# A nanobody at the helices and tail of a phosphopantetheine-binding protein

A lone tryptophan stands out in the stretch where the last helix of this target gives way to a tail rich in hydrophobic residues. The target is a phosphopantetheine-binding protein from Flavobacterium psychroterrae, possibly just one domain of it, and the binder is a nanobody, numbered sequentially along its chain.

Target sequence: QYVAPVTDLEIELVKIWQEVLGVETIGITDNFFELGGHSLSATVVINKIMKSLNIEISLRDFLFKNDIRGIAEVISEREWLTTEVSFKNEIII

Starting nanobody: QVQLQESGGGLVQPGGSLRLSCAASGDNFFIHVAGWYRQAPGHQRELVAVKRISSLPEYTESVKGRFTISRDNARKMVYLQMNSLKPEDTAVYYCNAIVSFLGLRNPEAYNYWGQGTQVTVSS

A model of the two together, with the target as the first chain:
Amino acid sequence: QYVAPVTDLEIELVKIWQEVLGVETIGITDNFFELGGHSLSATVVINKIMKSLNIEISLRDFLFKNDIRGIAEVISEREWLTTEVSFKNEIII
Amino acid sequence: QVQLQESGGGLVQPGGSLRLSCAASGDNFFIHVAGWYRQAPGHQRELVAVKRISSLPEYTESVKGRFTISRDNARKMVYLQMNSLKPEDTAVYYCNAIVSFLGLRNPEAYNYWGQGTQVTVSS
Repeated sequence: QYVAPVTDLEIELVKIWQEVLGVETIGITDNFFELGGHSLSATVVINKIMKSLNIEISLRDFLFKNDIRGIAEVISEREWLTTEVSFKNEIII
Repeated sequence: QVQLQESGGGLVQPGGSLRLSCAASGDNFFIHVAGWYRQAPGHQRELVAVKRISSLPEYTESVKGRFTISRDNARKMVYLQMNSLKPEDTAVYYCNAIVSFLGLRNPEAYNYWGQGTQVTVSS
């Protein structure tokens, strides 16, 4: 089932996967390898993520998650570890 | 280095609308978290709206349904659409961005502020 990207991160990840895989329609739960991906193209995606978003993703994490939703979760966890803004009367960075 | 410049503030009647803009400029950076804060005379600065690349926006309770934060990542722009304005929304509004600089392995996040733009809602 197609699941559309919603967050800015998901939209950007779809763009990167489209560039690398040459696939026009990509849902955030579509499996990278079922879309035609392989180890070398995964490395290209990881490098594009570092270059455009300044976020490091290991090949191990990429292969374990295998879809955009999963990759977005890994990236989100890093964002919370380094920056955090809260409406609970404090701003945590 | 990154510089943030707000614009779009002004004087408006209750019930009116304003759109604030924040232009971010500098060398090779990415905005991870964009935010709008406000400070009224005699009050502490308070968080109004925040948008992370990884999540949907969050708002302080008093502006929910009236204010909308948005971003244009390619143009490095952050916006705050303010509808149904009330006198209690009168404040100086500040753009805030937490950024990282491209080209660094395991980059640190850096916090930047704009100079502020005045919003006045007069009865």

All structures and binding changes here are computed predictions, not measurements.

At the start, the binder's CDR1 touches target Leu53 and Ile55, and CDR3 reaches target Asn54 and Thr83. CDR2 spans target Leu9 and the helix carrying Ser76 and the tryptophan, Trp80, while the framework meets the tail at Val85 and Phe87. Each round modifies the best design so far, called the reference.

## CDR3 and the end of the helix

In round 1, Ile98Arg + Asn111Asp in CDR3 is predicted to improve binding. Ile98 merely rests against target Thr83, whereas arginine hydrogen-bonds to the backbone of target Trp80 and Thr83. Helix ends often expose carbonyl oxygens, natural partners for a guanidinium group. Asp111 only grazes target Val85. The pose shifts, bringing binder Tyr37, Arg45 and Trp113 onto the tail as Leu47 leaves it. Both substitutions enter the reference.

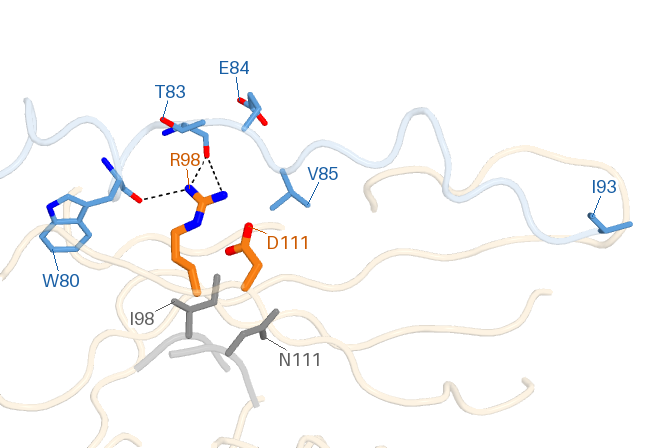
Ile98Arg + Asn111Asp near target Trp80, Thr83 and Val85, with old side chains gray, new ones orange and target residues blue. In every panel, a dashed line is a polar contact in that particular model; the text follows the consensus of the predictions, so the two can differ.

Round 2, Ser54Thr + Ser100His, underperforms in silico. In CDR2, threonine keeps the serine's contact with target Ser76 but loses Leu81. In CDR3, histidine lies against target Asn54 without the hydrogen bond that Ser100 makes. Either loss could matter, and the pair is dropped.

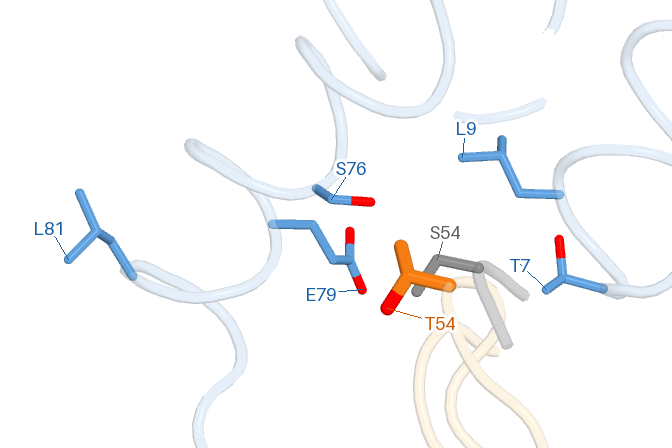
Ser54Thr near target Leu9, Ser76, Glu79 and Leu81.

His32Phe + Arg98Lys, in round 3, is expected to be a weaker binder. The CDR1 phenylalanine trades target Ile55 for Leu81 while staying on Trp80. Lysine touches target Thr83 but loses the arginine's backbone hydrogen bonds, and the pose moves. Positive charge alone may be insufficient here, although the phenylalanine could share responsibility.

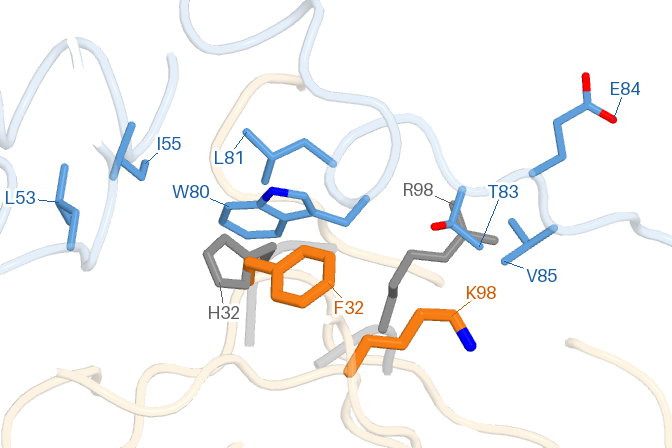
His32Phe + Arg98Lys near target Ile55, Trp80, Leu81 and Thr83.

Round 4 tests Ser100His alone, and predicted binding is stronger. Where serine bonds only to target Asn54, histidine reaches that residue through a backbone hydrogen bond and also packs against and hydrogen-bonds to Trp80. A flat, polar ring plausibly suits the indole. His100 is carried forward, which points to Thr54 as the liability in round 2.

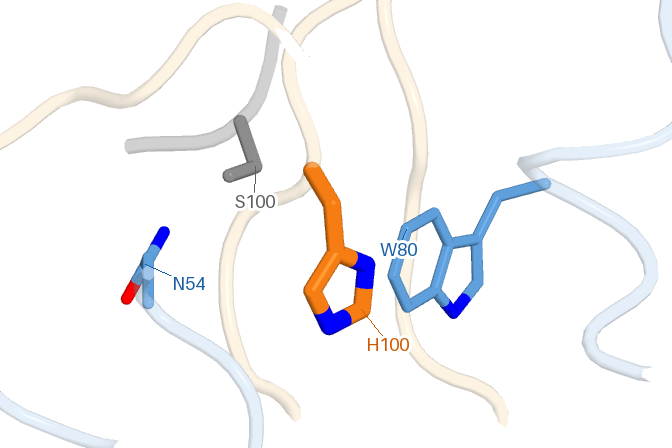
Ser100His beside target Asn54 and Trp80.

In round 5, Phe101Leu + Leu102Pro outperforms the reference in silico. Position 101 goes from brushing target Asn54 to having no lasting contact, and proline lies against target Met50 and Asn54 just as leucine does. These contacts do not explain the gain, though proline may stiffen CDR3 in a useful shape. Both substitutions are kept, and the reference holds this sequence going into the next round.

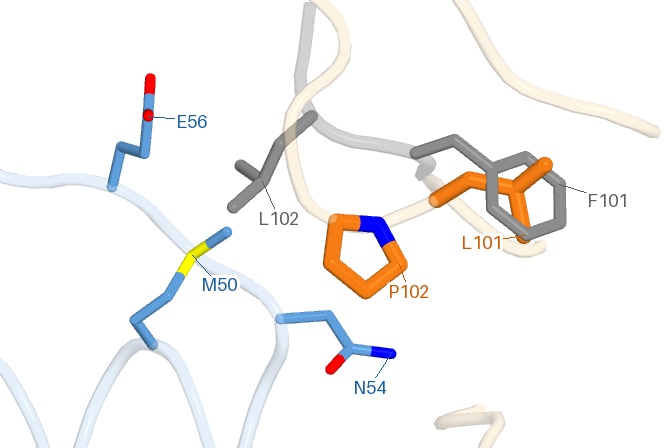
Phe101Leu + Leu102Pro near target Met50, Asn54 and Glu56.

## CDR2 and the framework contacts

Round 6, Arg52Gln + Asp111Glu, is predicted to impair binding. Arg52 in CDR2 hydrogen-bonds to the backbone of target Leu81, which the shorter, neutral glutamine scarcely reaches. Glu111 makes no steady contact, and binder Tyr37 leaves the tail as the pose shifts. The result is consistent with a second arginine anchor, without isolating it.

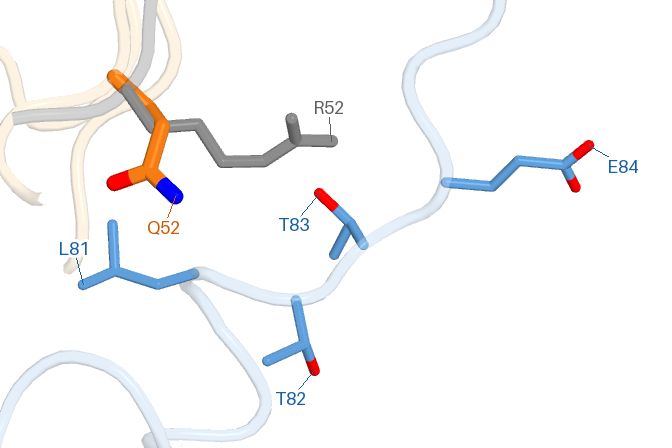
Arg52Gln near target Leu81, Thr82, Thr83 and Glu84.

With Phe29Tyr + Ser54Lys in round 7, predicted binding is far weaker. In the reference, Phe29 of CDR1 skims target Asn54 and Ser54 sits against target Ser76. The variant cannot be placed with confidence, so its contacts are unknown. A long, charged lysine may be hard to accommodate beside the helix.

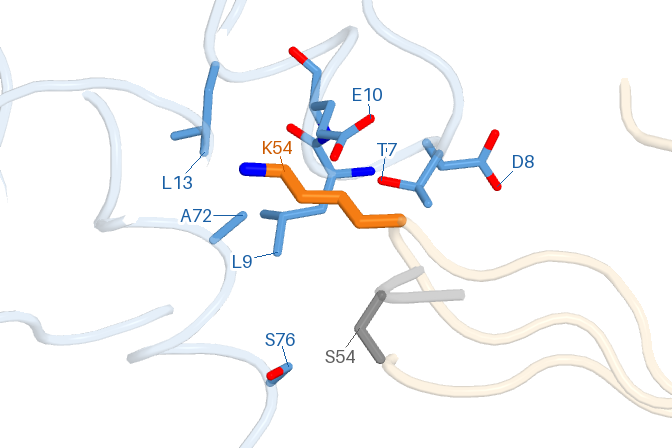
Ser54Lys, laid onto the reference pose, near target Asp8, Leu9, Glu10 and Ser76.

Ile53Tyr + Asp111Tyr, in round 8, is expected to be a much weaker binder. Ile53 of CDR2 pairs its backbone with target Asp8 and Leu9 and packs against both, as well as Leu81. Tyrosine loses the Asp8 backbone bond and exchanges Leu81 for target Leu53. Tyr111 gains target Thr83 and Ile93, but the binder shifts, pulling its His32 off Trp80 and its Val33 off Leu81. The new contacts apparently cannot replace the old seating.

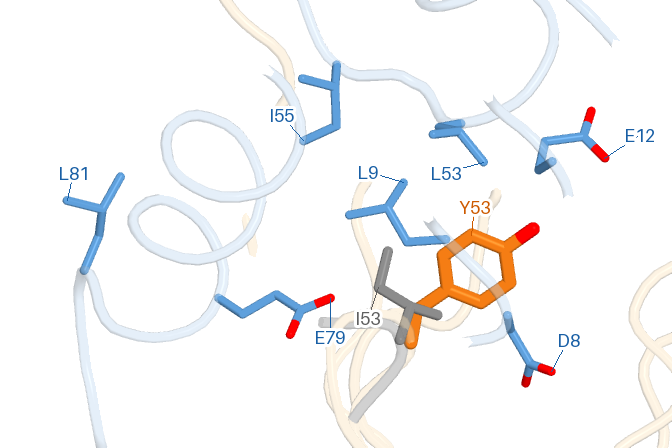
Ile53Tyr near target Asp8, Leu9, Leu53 and Leu81.

Round 9, Asn106Ser + Asp111Pro, underperforms by a wide margin in silico. Asn106 in CDR3 lies against target Trp80, and the shorter serine loses that contact. Pro111 has no steady partner and may distort the base of the loop. The pose changes, and binder Tyr37 parts from target Phe87.

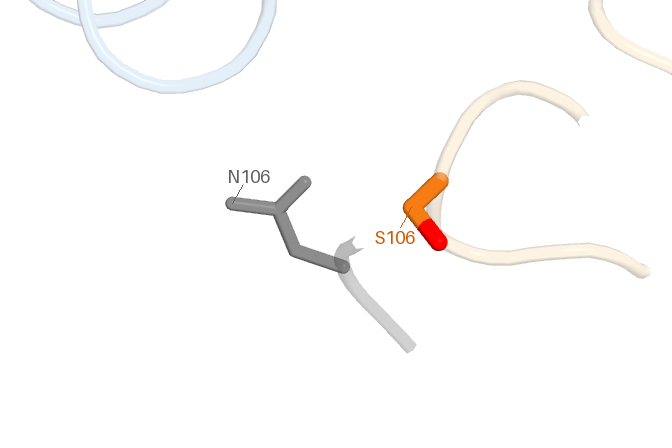
Asn106Ser, with the old binder laid onto the new pose and no target residue close enough to be drawn.

In round 10, Ile53Met + Asp111Tyr is predicted to impair binding. Methionine preserves the backbone pairing and extends to target Leu53 and Ile55, but no longer packs on Asp8. Tyr111 settles against target Val85, which binder Trp113 leaves. The penalty is smaller than in round 8, which shares Tyr111, so a flexible aliphatic chain seems to fit position 53 better than an aromatic ring.

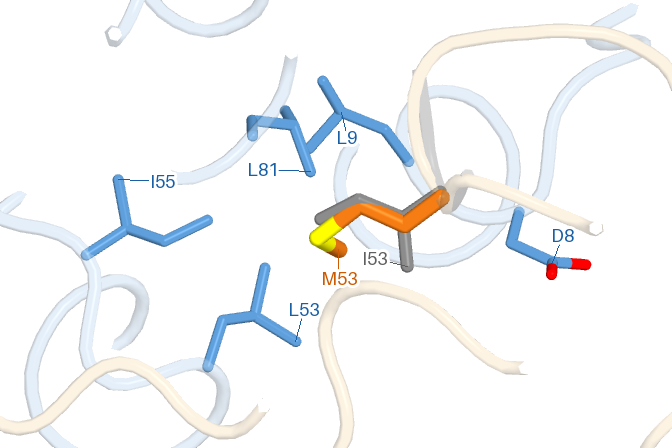
Ile53Met near target Asp8, Leu9, Leu53, Ile55 and Leu81.

## The tail and the Leu9 patch

Round 11 makes the single reversion Arg98Ile, and predicted binding is much weaker. The hydrogen bonds to the backbone of target Trp80 and Thr83 vanish, and isoleucine finds no stable partner. As the pose shifts, binder Val33 loses Leu81 and Tyr37 loses the tail. This isolates the arginine's contribution and suggests that it sets the register for the neighbouring contacts.

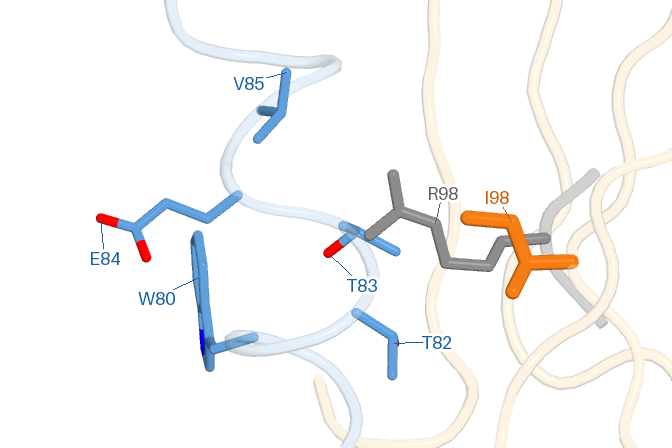
Arg98Ile near target Trp80, Thr83 and Val85.

Pro107Tyr + Asp111Ser, in round 12, leaves predicted binding about the same. Proline barely reaches the helix, whereas tyrosine lies against target Glu79 and Ile93. Ser111 hydrogen-bonds to the backbone of target Ser86 and touches Ile92, while binder Trp113 loses Val85. The gains may simply offset the loss, and the reference stands.

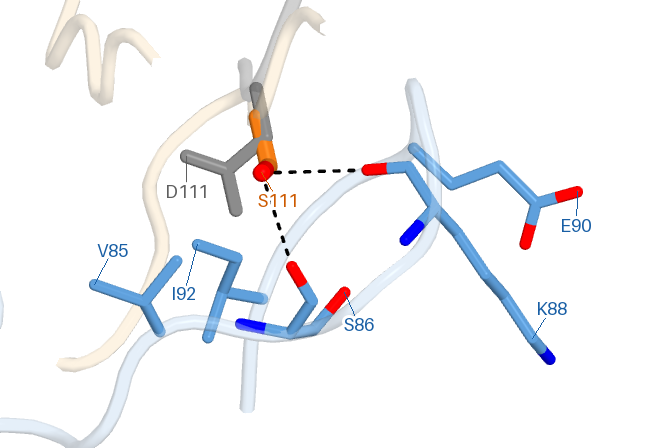
Asp111Ser near target Val85, Ser86 and Ile92.

In round 13, Ile53Ser + Asp111Asn is predicted to impair binding severely. Serine retains the backbone pairing and adds hydrogen bonds to target Thr7 and Glu79, but gives up the packing on Asp8, Leu9 and Leu81. Asn111 has no lasting contact, and the pose moves. Polar bonds seem a poor exchange for covering the target's leucines, although Asn111 may contribute.

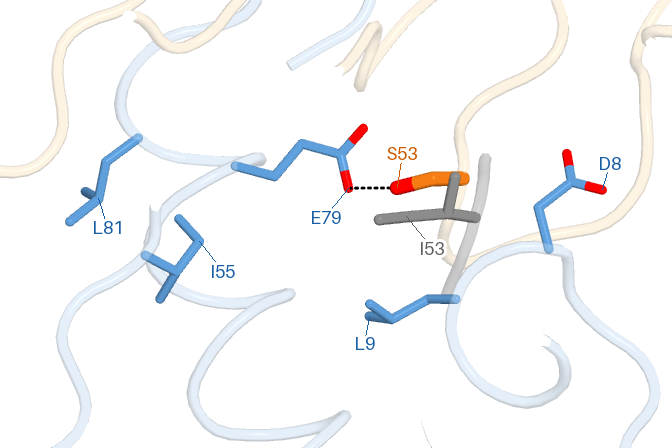
Ile53Ser near target Asp8, Leu9, Glu79 and Leu81.

## CDR1 and the CDR2 turn

Phe30Ile, in round 14, performs much like the reference in silico and is not adopted. Isoleucine maintains the CDR1 contact with target Leu53 and adds Asn54, while binder Arg71 loses its salt bridge to target Asp8. This position appears to accept either aromatic or aliphatic packing.

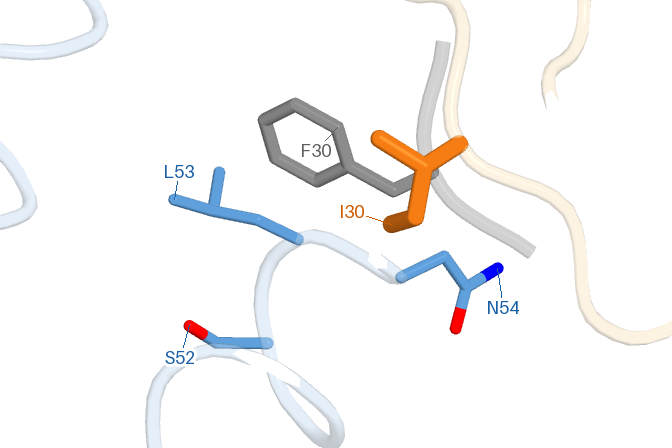
Phe30Ile beside target Ser52, Leu53 and Asn54.

Round 15, Ser54His, also makes little predicted difference. Histidine stays on target Ser76 and adds Leu81, while binder Leu56 loses target Val6. Serine is retained, but there is evidently room in the model for a larger side chain.

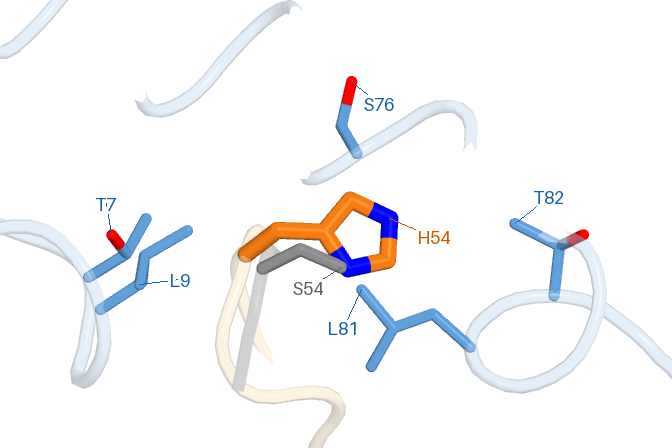
Ser54His near target Leu9, Ser76 and Leu81.

Phe29Trp + Pro102Thr, in round 16, is expected to be a weaker binder. Tryptophan loses the phenylalanine's faint contact with target Asn54. Threonine leaves target Met50 and only brushes Asn54. Leucine and proline both cover this patch, so the more polar threonine is a plausible cause, though not a separable one.

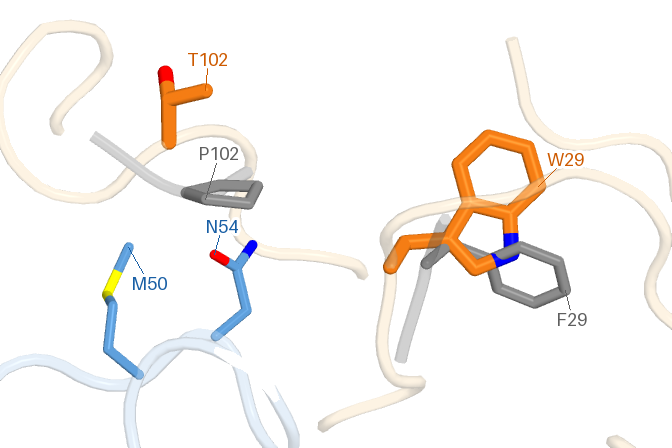
Phe29Trp + Pro102Thr near target Met50 and Asn54.

In round 17, Val33Ser + Asp111Trp underperforms badly in silico. Val33 of CDR1 packs against target Leu81 in the reference, and Asp111 sits at the edge of Val85. No reliable pose emerges for the variant. Lost hydrophobic contact and crowding beside the tail are both possible explanations.

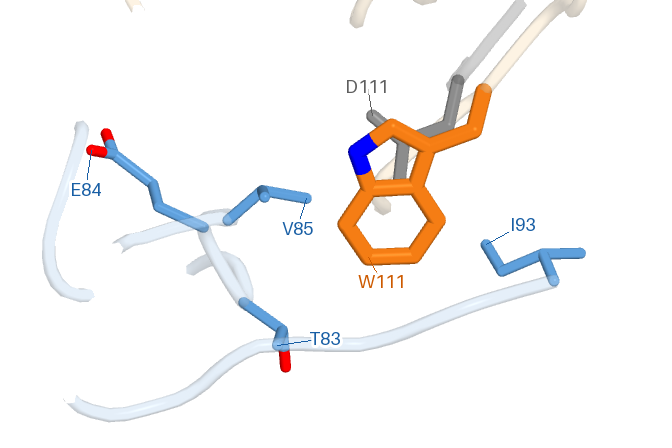
Asp111Trp near target Thr83, Glu84, Val85 and Ile93.

For His32Trp + Ser55His in round 18, predicted binding is far weaker. His32 hydrogen-bonds to the backbone of target Leu53 and packs against Ile55 and Trp80. Tryptophan keeps Ile55 but loses the other partners, reaching target Ile75 and Glu79 in a shifted pose. Position 55 of CDR2 grazes target Thr7 either way. Together with round 3, this suggests that position 32 suits a compact, polar ring.

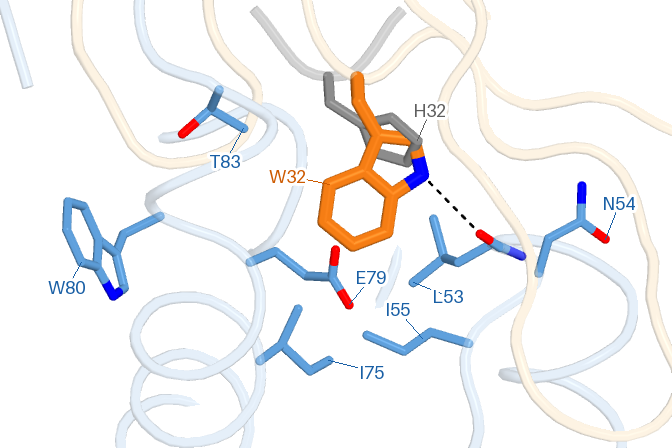
His32Trp near target Leu53, Ile55, Ile75, Glu79 and Trp80.

Round 19, Ser54Val, is predicted to impair binding. Valine keeps target Ser76 and adds Leu81, much as histidine does, so the contacts do not explain the difference. Valine and threonine both branch at the beta carbon, which may strain this turn of CDR2.

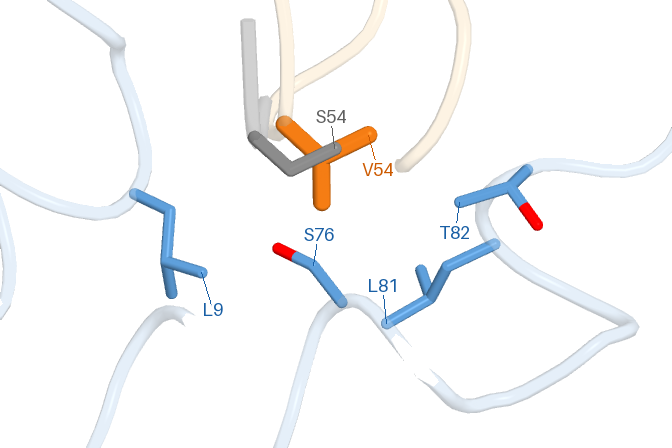
Ser54Val near target Leu9, Ser76 and Leu81.

## The interface as a whole

The best design is the reference from round 5, carrying Ile98Arg + Ser100His + Phe101Leu + Leu102Pro + Asn111Asp. Its modelled interface is confident, and it is predicted to bind far more strongly than the starting nanobody.

Final nanobody: QVQLQESGGGLVQPGGSLRLSCAASGDNFFIHVAGWYRQAPGHQRELVAVKRISSLPEYTESVKGRFTISRDNARKMVYLQMNSLKPEDTAVYYCNARVHLPGLRNPEAYDYWGQGTQVTVSS

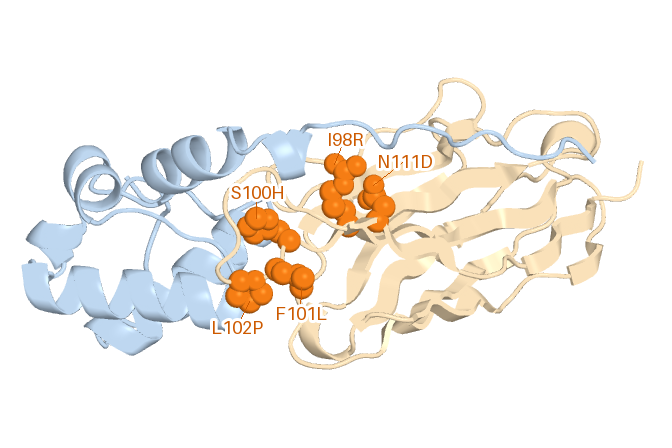
The whole final complex, with the target pale blue, the binder pale orange and side chains that differ from the start as orange spheres.

The predictions favor a binder that engages the target's backbone around Trp80 to Thr83 and covers the hydrophobic side chains nearby. The clearest preferences are arginine at binder position 98 for that backbone and histidine at 100 against Trp80. With less certainty, because they were changed only in pairs, they favor Arg52 for the Leu81 backbone, His32 and Asn106 beside Trp80, Val33 on Leu81, Ile53 over Leu9, and a nonpolar residue such as proline at 102 against Met50. Framework Tyr37, Arg45 and Trp113 hold the tail at Val85 and Phe87, and binder Lys51 and Arg71 form salt bridges with target Asp8.

Binder position 30 accepts phenylalanine or isoleucine, and 54 accepts serine or histidine. The predictions argue against replacing Arg98 and against beta-branching at 54, and more tentatively against bulky rings at 32, 53 or 111 and a small polar residue at 53. Above all, they disfavor new contacts that come at the cost of the seating on target Trp80, Leu81 and the tail.